Substitutions in a minibinder against a DUF3127 protein

The target was a DUF3127 domain-containing protein from Bacteroidota.

Target sequence: MEINGTLVSLLETNSGVGANGPWKKKTFVIETKDKFPKKVAITAWNEQADLADKLSSGSELKISFNLESREFNGKWYTDVKAWKIETFSGSAVSNENNDIPDFIPDETDPLPF

Starting binder: SPELTEEDVEAMYERMDQESDERFGNAVRKNRAEGGSDEELERELNRLNKEKREASAYIADLHAKVKAARAAKANQ

All structures and changes in binding were computed, not measured.

1. The first mutant changed N to T at position 49 and R to Q at 53. The asparagine had hydrogen-bonded to target N66, and the arginine had formed a salt bridge with target E68. By prediction this was probably a better binder, and it became the running best. The threonine hydrogen-bonded to E68, perhaps compensating for the glutamine, which found no lasting partner.

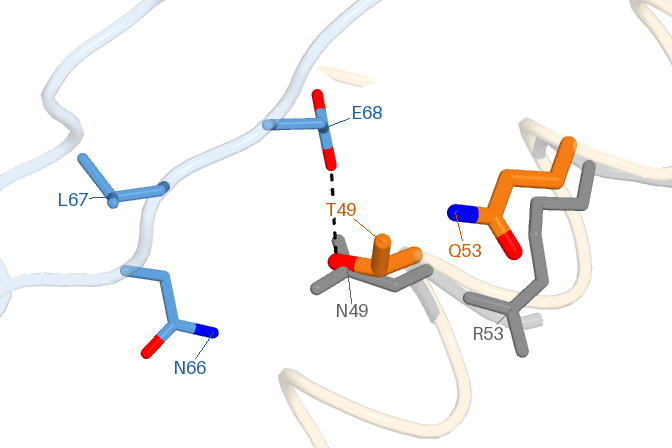
N to T at 49 and R to Q at 53, with old side chains gray, new ones orange, and target N66, L67 and E68 blue. Dashes in these pictures mark polar contacts in a single prediction; the text follows the consensus of the predictions, so the two can differ.

2. Next came M to K at position 16, Q to E at 18, E to D at 42 and K to S at 67. The glutamine and glutamate had rested on target W23 and W83, while the others only grazed the target. The predicted effect was much weaker binding. Both tryptophan contacts faded, and binder E10 and Y13 left target F72, suggesting that lost aromatic packing was responsible.

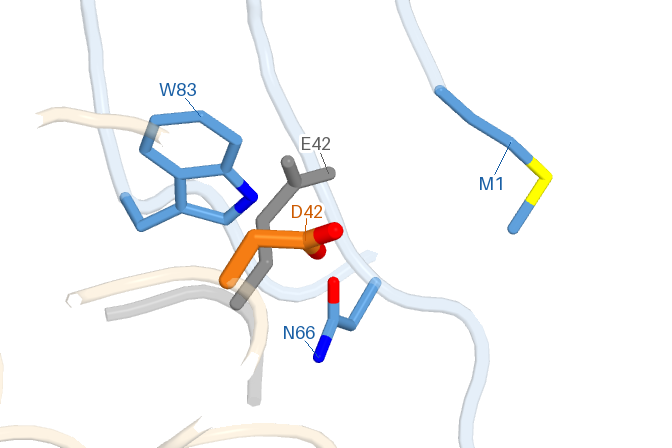
E to D at 42, near target N66 and W83.

3. This mutant combined D to F at position 21, F to L at 24, D to R at 38 and S to F at 56. The aspartates had paired with target lysines, the phenylalanine had nestled among target W45, K81 and W83, and the serine had brushed target R70. The modelled hold became far looser. No reliable arrangement emerged, so lost salt bridges and packing were only a possible explanation.

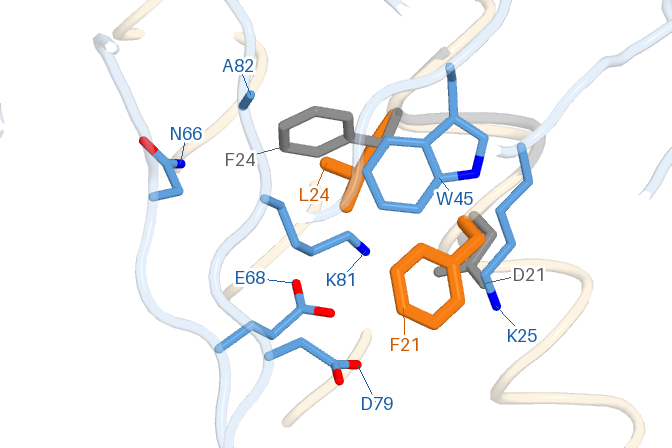
F to L at 24 and D to F at 21, laid onto the earlier pose beside target K25, W45 and K81.

4. The substitutions were D to V at position 17, E to K at 42, K to S at 52 and H to Y at 63. On the target, the aspartate had paired with R70, the glutamate had touched W83, the lysine had paired with E68 close to R70 and K81, and the histidine had skimmed N73. Introducing them raised predicted affinity, and all were carried forward. The serine hydrogen-bonded to target E68 and R70, the tyrosine lay against F72 and N73, and the valine and new lysine kept their predecessors' packing. Less charge repulsion and broader packing plausibly helped, though no substitution was isolated.

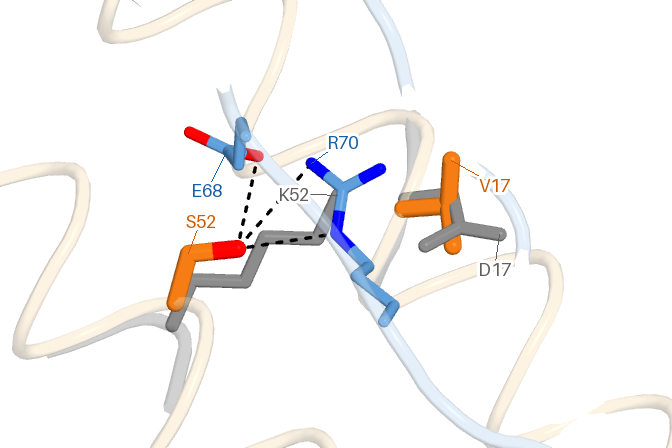
K to S at 52 and D to V at 17, with target E68 and R70.

5. Here Q went to N at position 18, F to I at 24, R to F at 29 and K to R at 67. Their target partners had included W23, the W45/W83 patch, E47 and N73, respectively. Within the binder, these changes sharply decreased computed affinity. The complex could not be modelled with confidence; losing the ring at 24 or the salt bridge at 29 may have contributed.

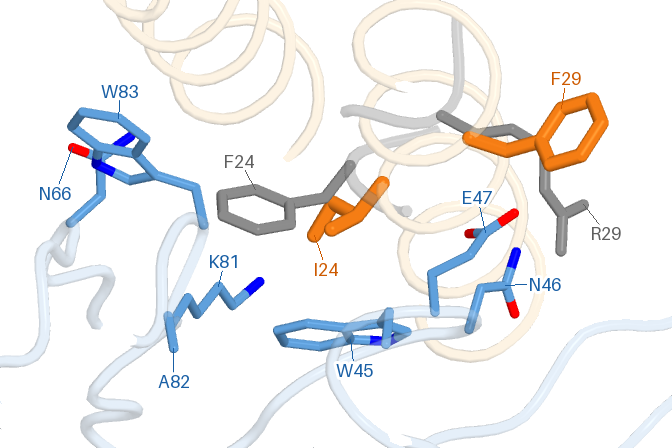
F to I at 24 and R to F at 29, with target W45, E47 and W83.

6. D to I at position 38 and N to Y at 46 replaced a salt bridge partner of target K84 and a hydrogen-bond partner of target N66. Applied to the running best, they were predicted to disfavor binding. The isoleucine still touched target W83, but both polar links disappeared, which probably explained the cost.

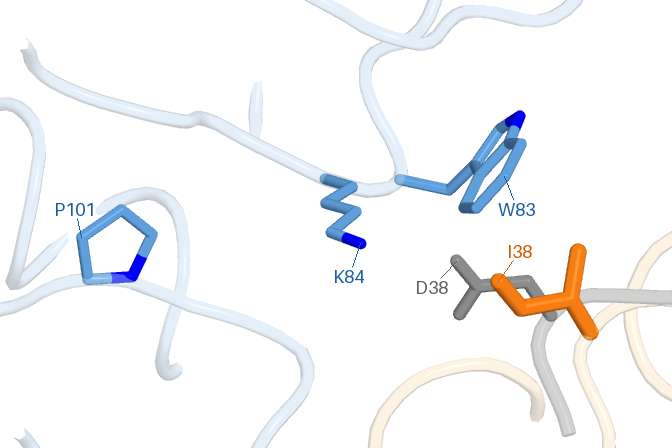
D to I at 38, beside target W83 and K84.

7. This mutant carried E to Y at position 22 and D to F at 38. The glutamate had leaned on target W23, and the aspartate had engaged W83 and K84. It was predicted to be a much worse binder. The tyrosine turned to target N20, binder Q18 left W23, and the phenylalanine kept only W83. Disturbing the W23 contacts may have compounded the missing salt bridge.

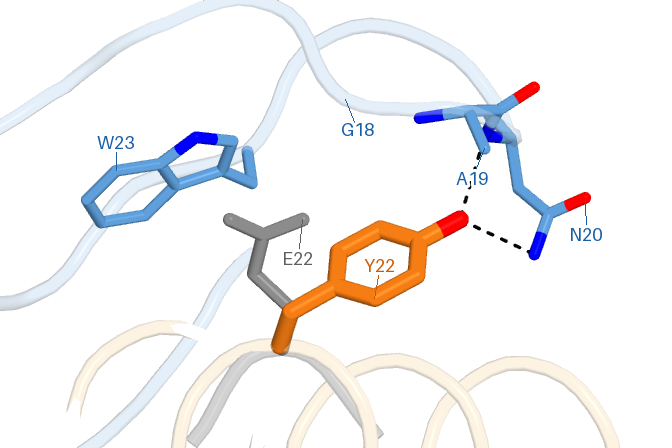
E to Y at 22, near target N20 and W23.

8. F to W at position 24 came with R to S at 32, K to Y at 42 and I to F at 59. The phenylalanine and lysine had both met target W83, while the others made glancing contacts. The expected effect was weaker binding. The tryptophan traded target A82 for N66, the tyrosine stayed on W83, and binder K67 lost target N73. The larger ring perhaps fitted less well.

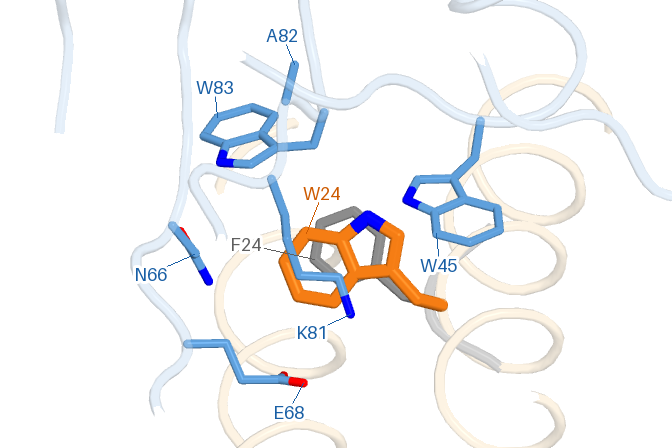
F to W at 24, among target W45, N66, K81 and W83.

9. The changes were R to Q at position 32, which had grazed target W83 and K84, and A to E at 64, which had no regular partner. The predicted hold was neither tighter nor looser, so the running best stood. Both new side chains only brushed the target, presumably too lightly to matter.

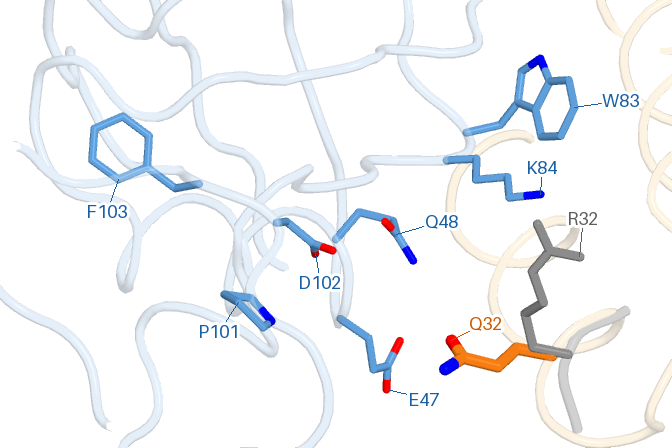
R to Q at 32, with target E47, Q48, W83 and K84.

10. D to E at position 8 and A to R at 55 altered residues without persistent target contacts. Introducing them kept computed affinity about level, and neither was retained. The new residues also stayed free. Binder S52 and S56 lost hydrogen bonds to target R70 and E71, suggesting that those links were dispensable.

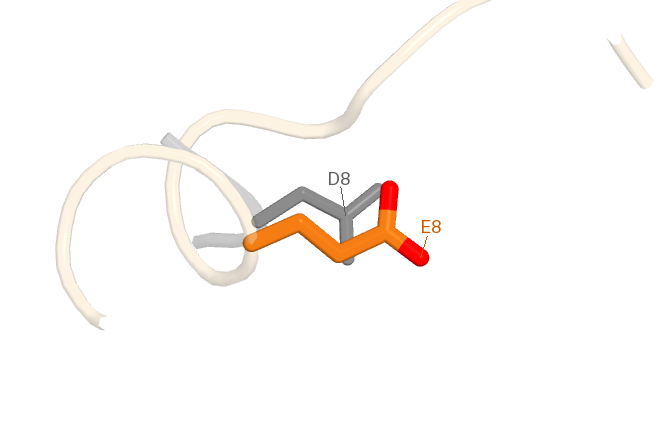
D to E at 8, with no target residue near enough to draw.

11. This mutant changed F to L at position 24, G to E at 25, N to R at 46 and S to D at 52. On the target, the phenylalanine had covered the W45/W83 patch, the glycine backbone had bonded to N46, the asparagine to N66, and the serine to E68 and R70. Together the changes greatly decreased predicted affinity. The leucine retained only target K81, the aspartate faced the like-charged E68, and binder R29 lost its salt bridge. Any of these could have outweighed the glutamate's new contact with target W45.

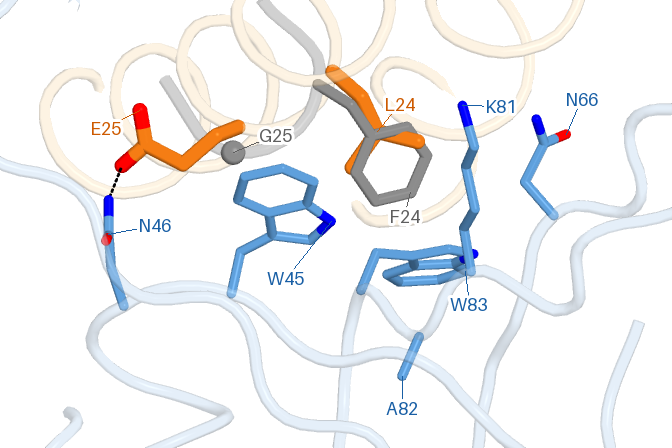
F to L at 24 and G to E at 25, with target W45, N46 and K81.

12. S to N at position 20 and A to M at 60 replaced residues contacting target R70 and E71. Applied to the running best, they were roughly neutral for modelled binding and were not kept. The asparagine bonded to target E68 and the methionine reached F72, perhaps offsetting hydrogen bonds lost by binder N46 and S52.

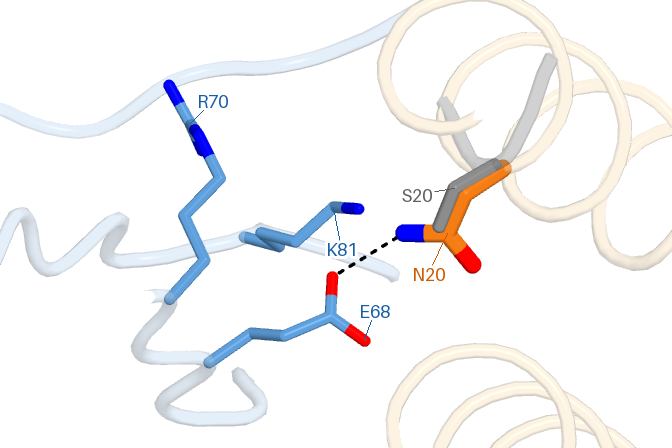
S to N at 20, near target E68, R70 and K81.

13. Next were Y to T at position 13, F to Y at 24, R to K at 29 and S to N at 52. Their target partners had included F72, W83, E47 and R70, respectively. The prediction was a far worse binder. The new tyrosine bonded to the target K81 backbone but left A82 and W83, and the lysine scarcely reached E47. Preserving aromatic character and charge was apparently not enough.

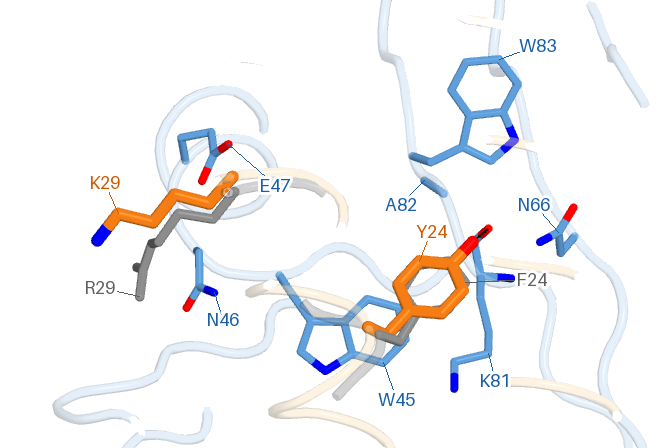
F to Y at 24 and R to K at 29, with target E47, K81 and W83.

14. R to K at position 32 accompanied L to F at 45. The arginine had skimmed target W83 and K84, and the leucine had rested on W83. Binding was expected to get neither stronger nor weaker, and the running best remained. The phenylalanine spread across target W45, K81, A82 and W83, and the lysine met E47, but packing lost by binder V17, Q18 and D21 may have cancelled the gain.

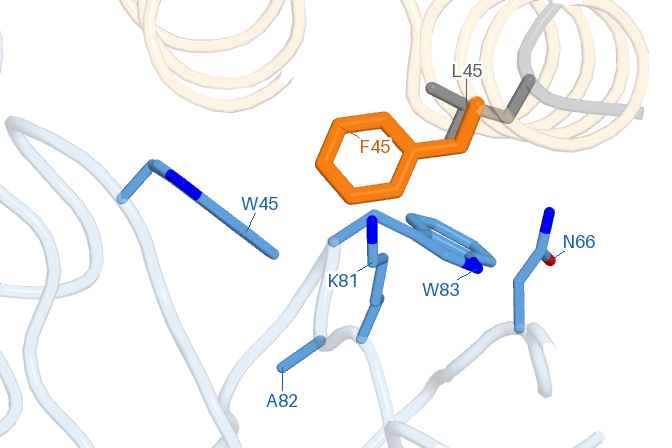
L to F at 45, among target W45, K81, A82 and W83.

15. The substitutions were D to F at position 21, F to M at 24, S to Q at 56 and K to E at 67. On the target, the aspartate had bridged R70 and K81, the phenylalanine had spanned W45 and W83, and the serine and lysine had bonded to E71 and N73. The computed hold was much looser. The new phenylalanine made contact but could not form salt bridges, the methionine kept only target K81, and the glutamate disengaged, all plausible costs.

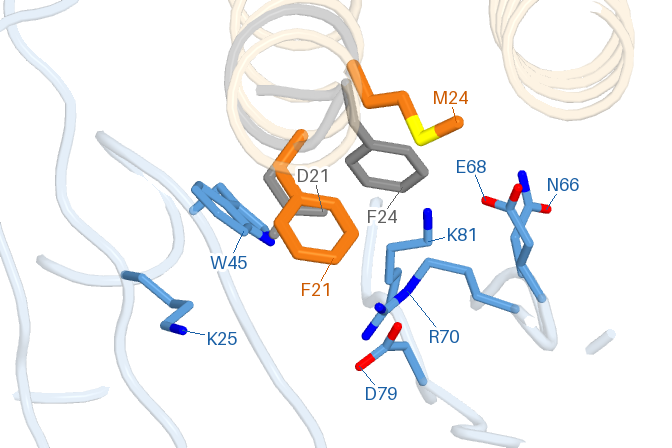
D to F at 21 and F to M at 24, with target W45, R70, D79 and K81.

16. Here Y went to V at position 13, L to A at 41, K to L at 42 and Y to Q at 63. Both tyrosines had touched target F72, and the others W83. Introducing these lowered predicted affinity. Only the alanine lost contact outright, but binder T49, Q53 and S56 shed hydrogen bonds, suggesting a less well seated second helix.

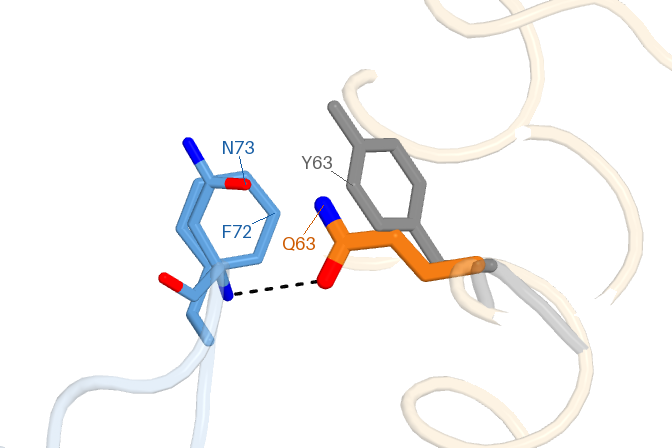
Y to Q at 63, beside target F72 and N73.

17. This mutant combined S to H at position 20, R to N at 29, D to Q at 38 and L to Y at 45. The old residues had engaged target R70, E47, K84 and W83, respectively. The changes markedly decreased modelled affinity. The tyrosine made broad contact, but the histidine had no partner, positions 29 and 38 lost their salt bridges, and binder D21 lost target K81. The missing charge pairs seemed the likeliest cause.

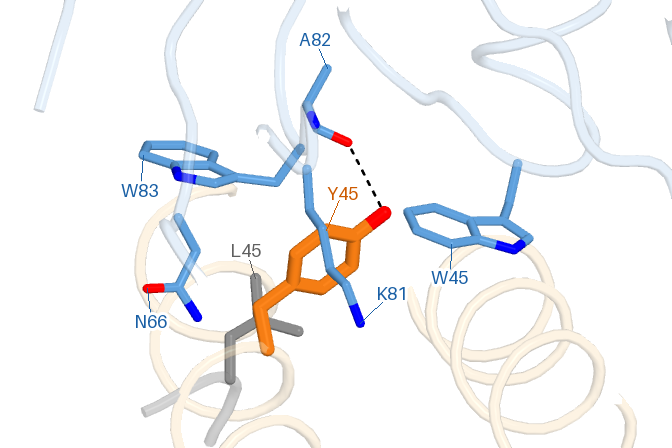
L to Y at 45, with target W45, N66, A82 and W83.

18. R to Q at position 32 was paired with E to K at 39. The arginine had lightly met target W83 and K84, and the glutamate had no stable partner. Applied to the running best, the pair was predicted to be about neutral and was not kept. The glutamine grazed target E47 and Q48 and the lysine stayed free, consistent with peripheral roles.

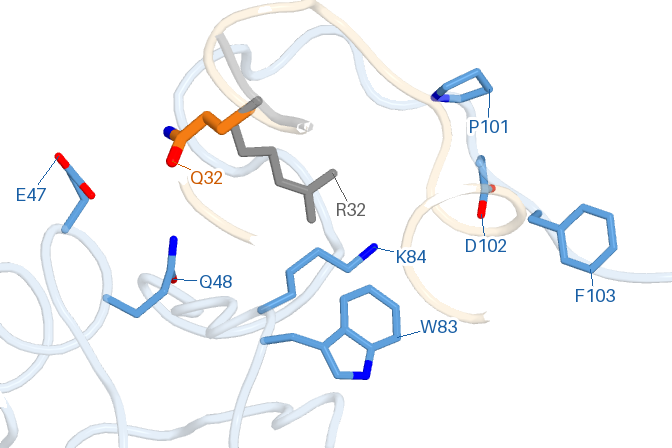
R to Q at 32, near target E47, Q48, W83 and K84.

The overall best was mutant 4, carrying V17, K42, S52 and Y63 along with T49 and Q53 from mutant 1. It was predicted to bind far better than the start, with a confidently modelled interface.

Final binder: SPELTEEDVEAMYERMVQESDERFGNAVRKNRAEGGSDEELKRELNRLTKESQEASAYIADLYAKVKAARAAKANQ

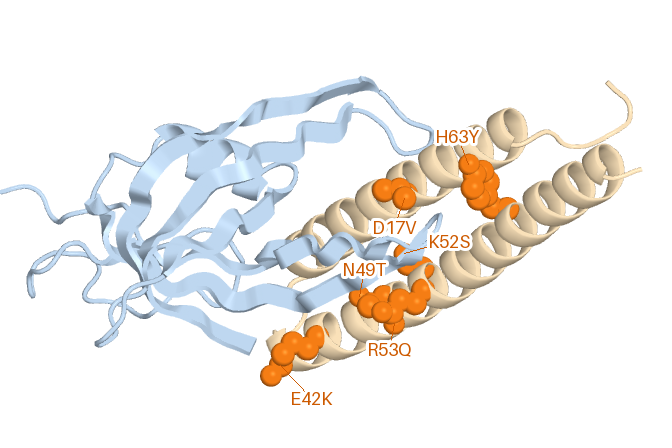
The final complex, with the target pale blue, the binder pale orange and side chains differing from the start as orange spheres.

The predictions favored phenylalanine at binder position 24, against target W45, K81, A82 and W83, with hydrophobic binder V28, L41 and L45 around W83. Every mutant replacing it fared worse, the one with tryptophan least so, although each carried other substitutions. With the same caveat, they favored salt bridges around that core: binder D21 to target R70 and K81, binder R29 to target E47, and binder D38 to target K84. Farther along, they favored small hydroxyl side chains at 49 and 52 facing target E68, tyrosines at 13 and 63 against target F72, and binder Q18 and E22 resting on target W23. Peripheral positions such as 8, 32, 39, 55 and 64 tolerated change. The things to avoid, by prediction, were reshaping position 24, trading those salt bridges for bulk, and placing either charge at 52, where the target presented both an acid and a base.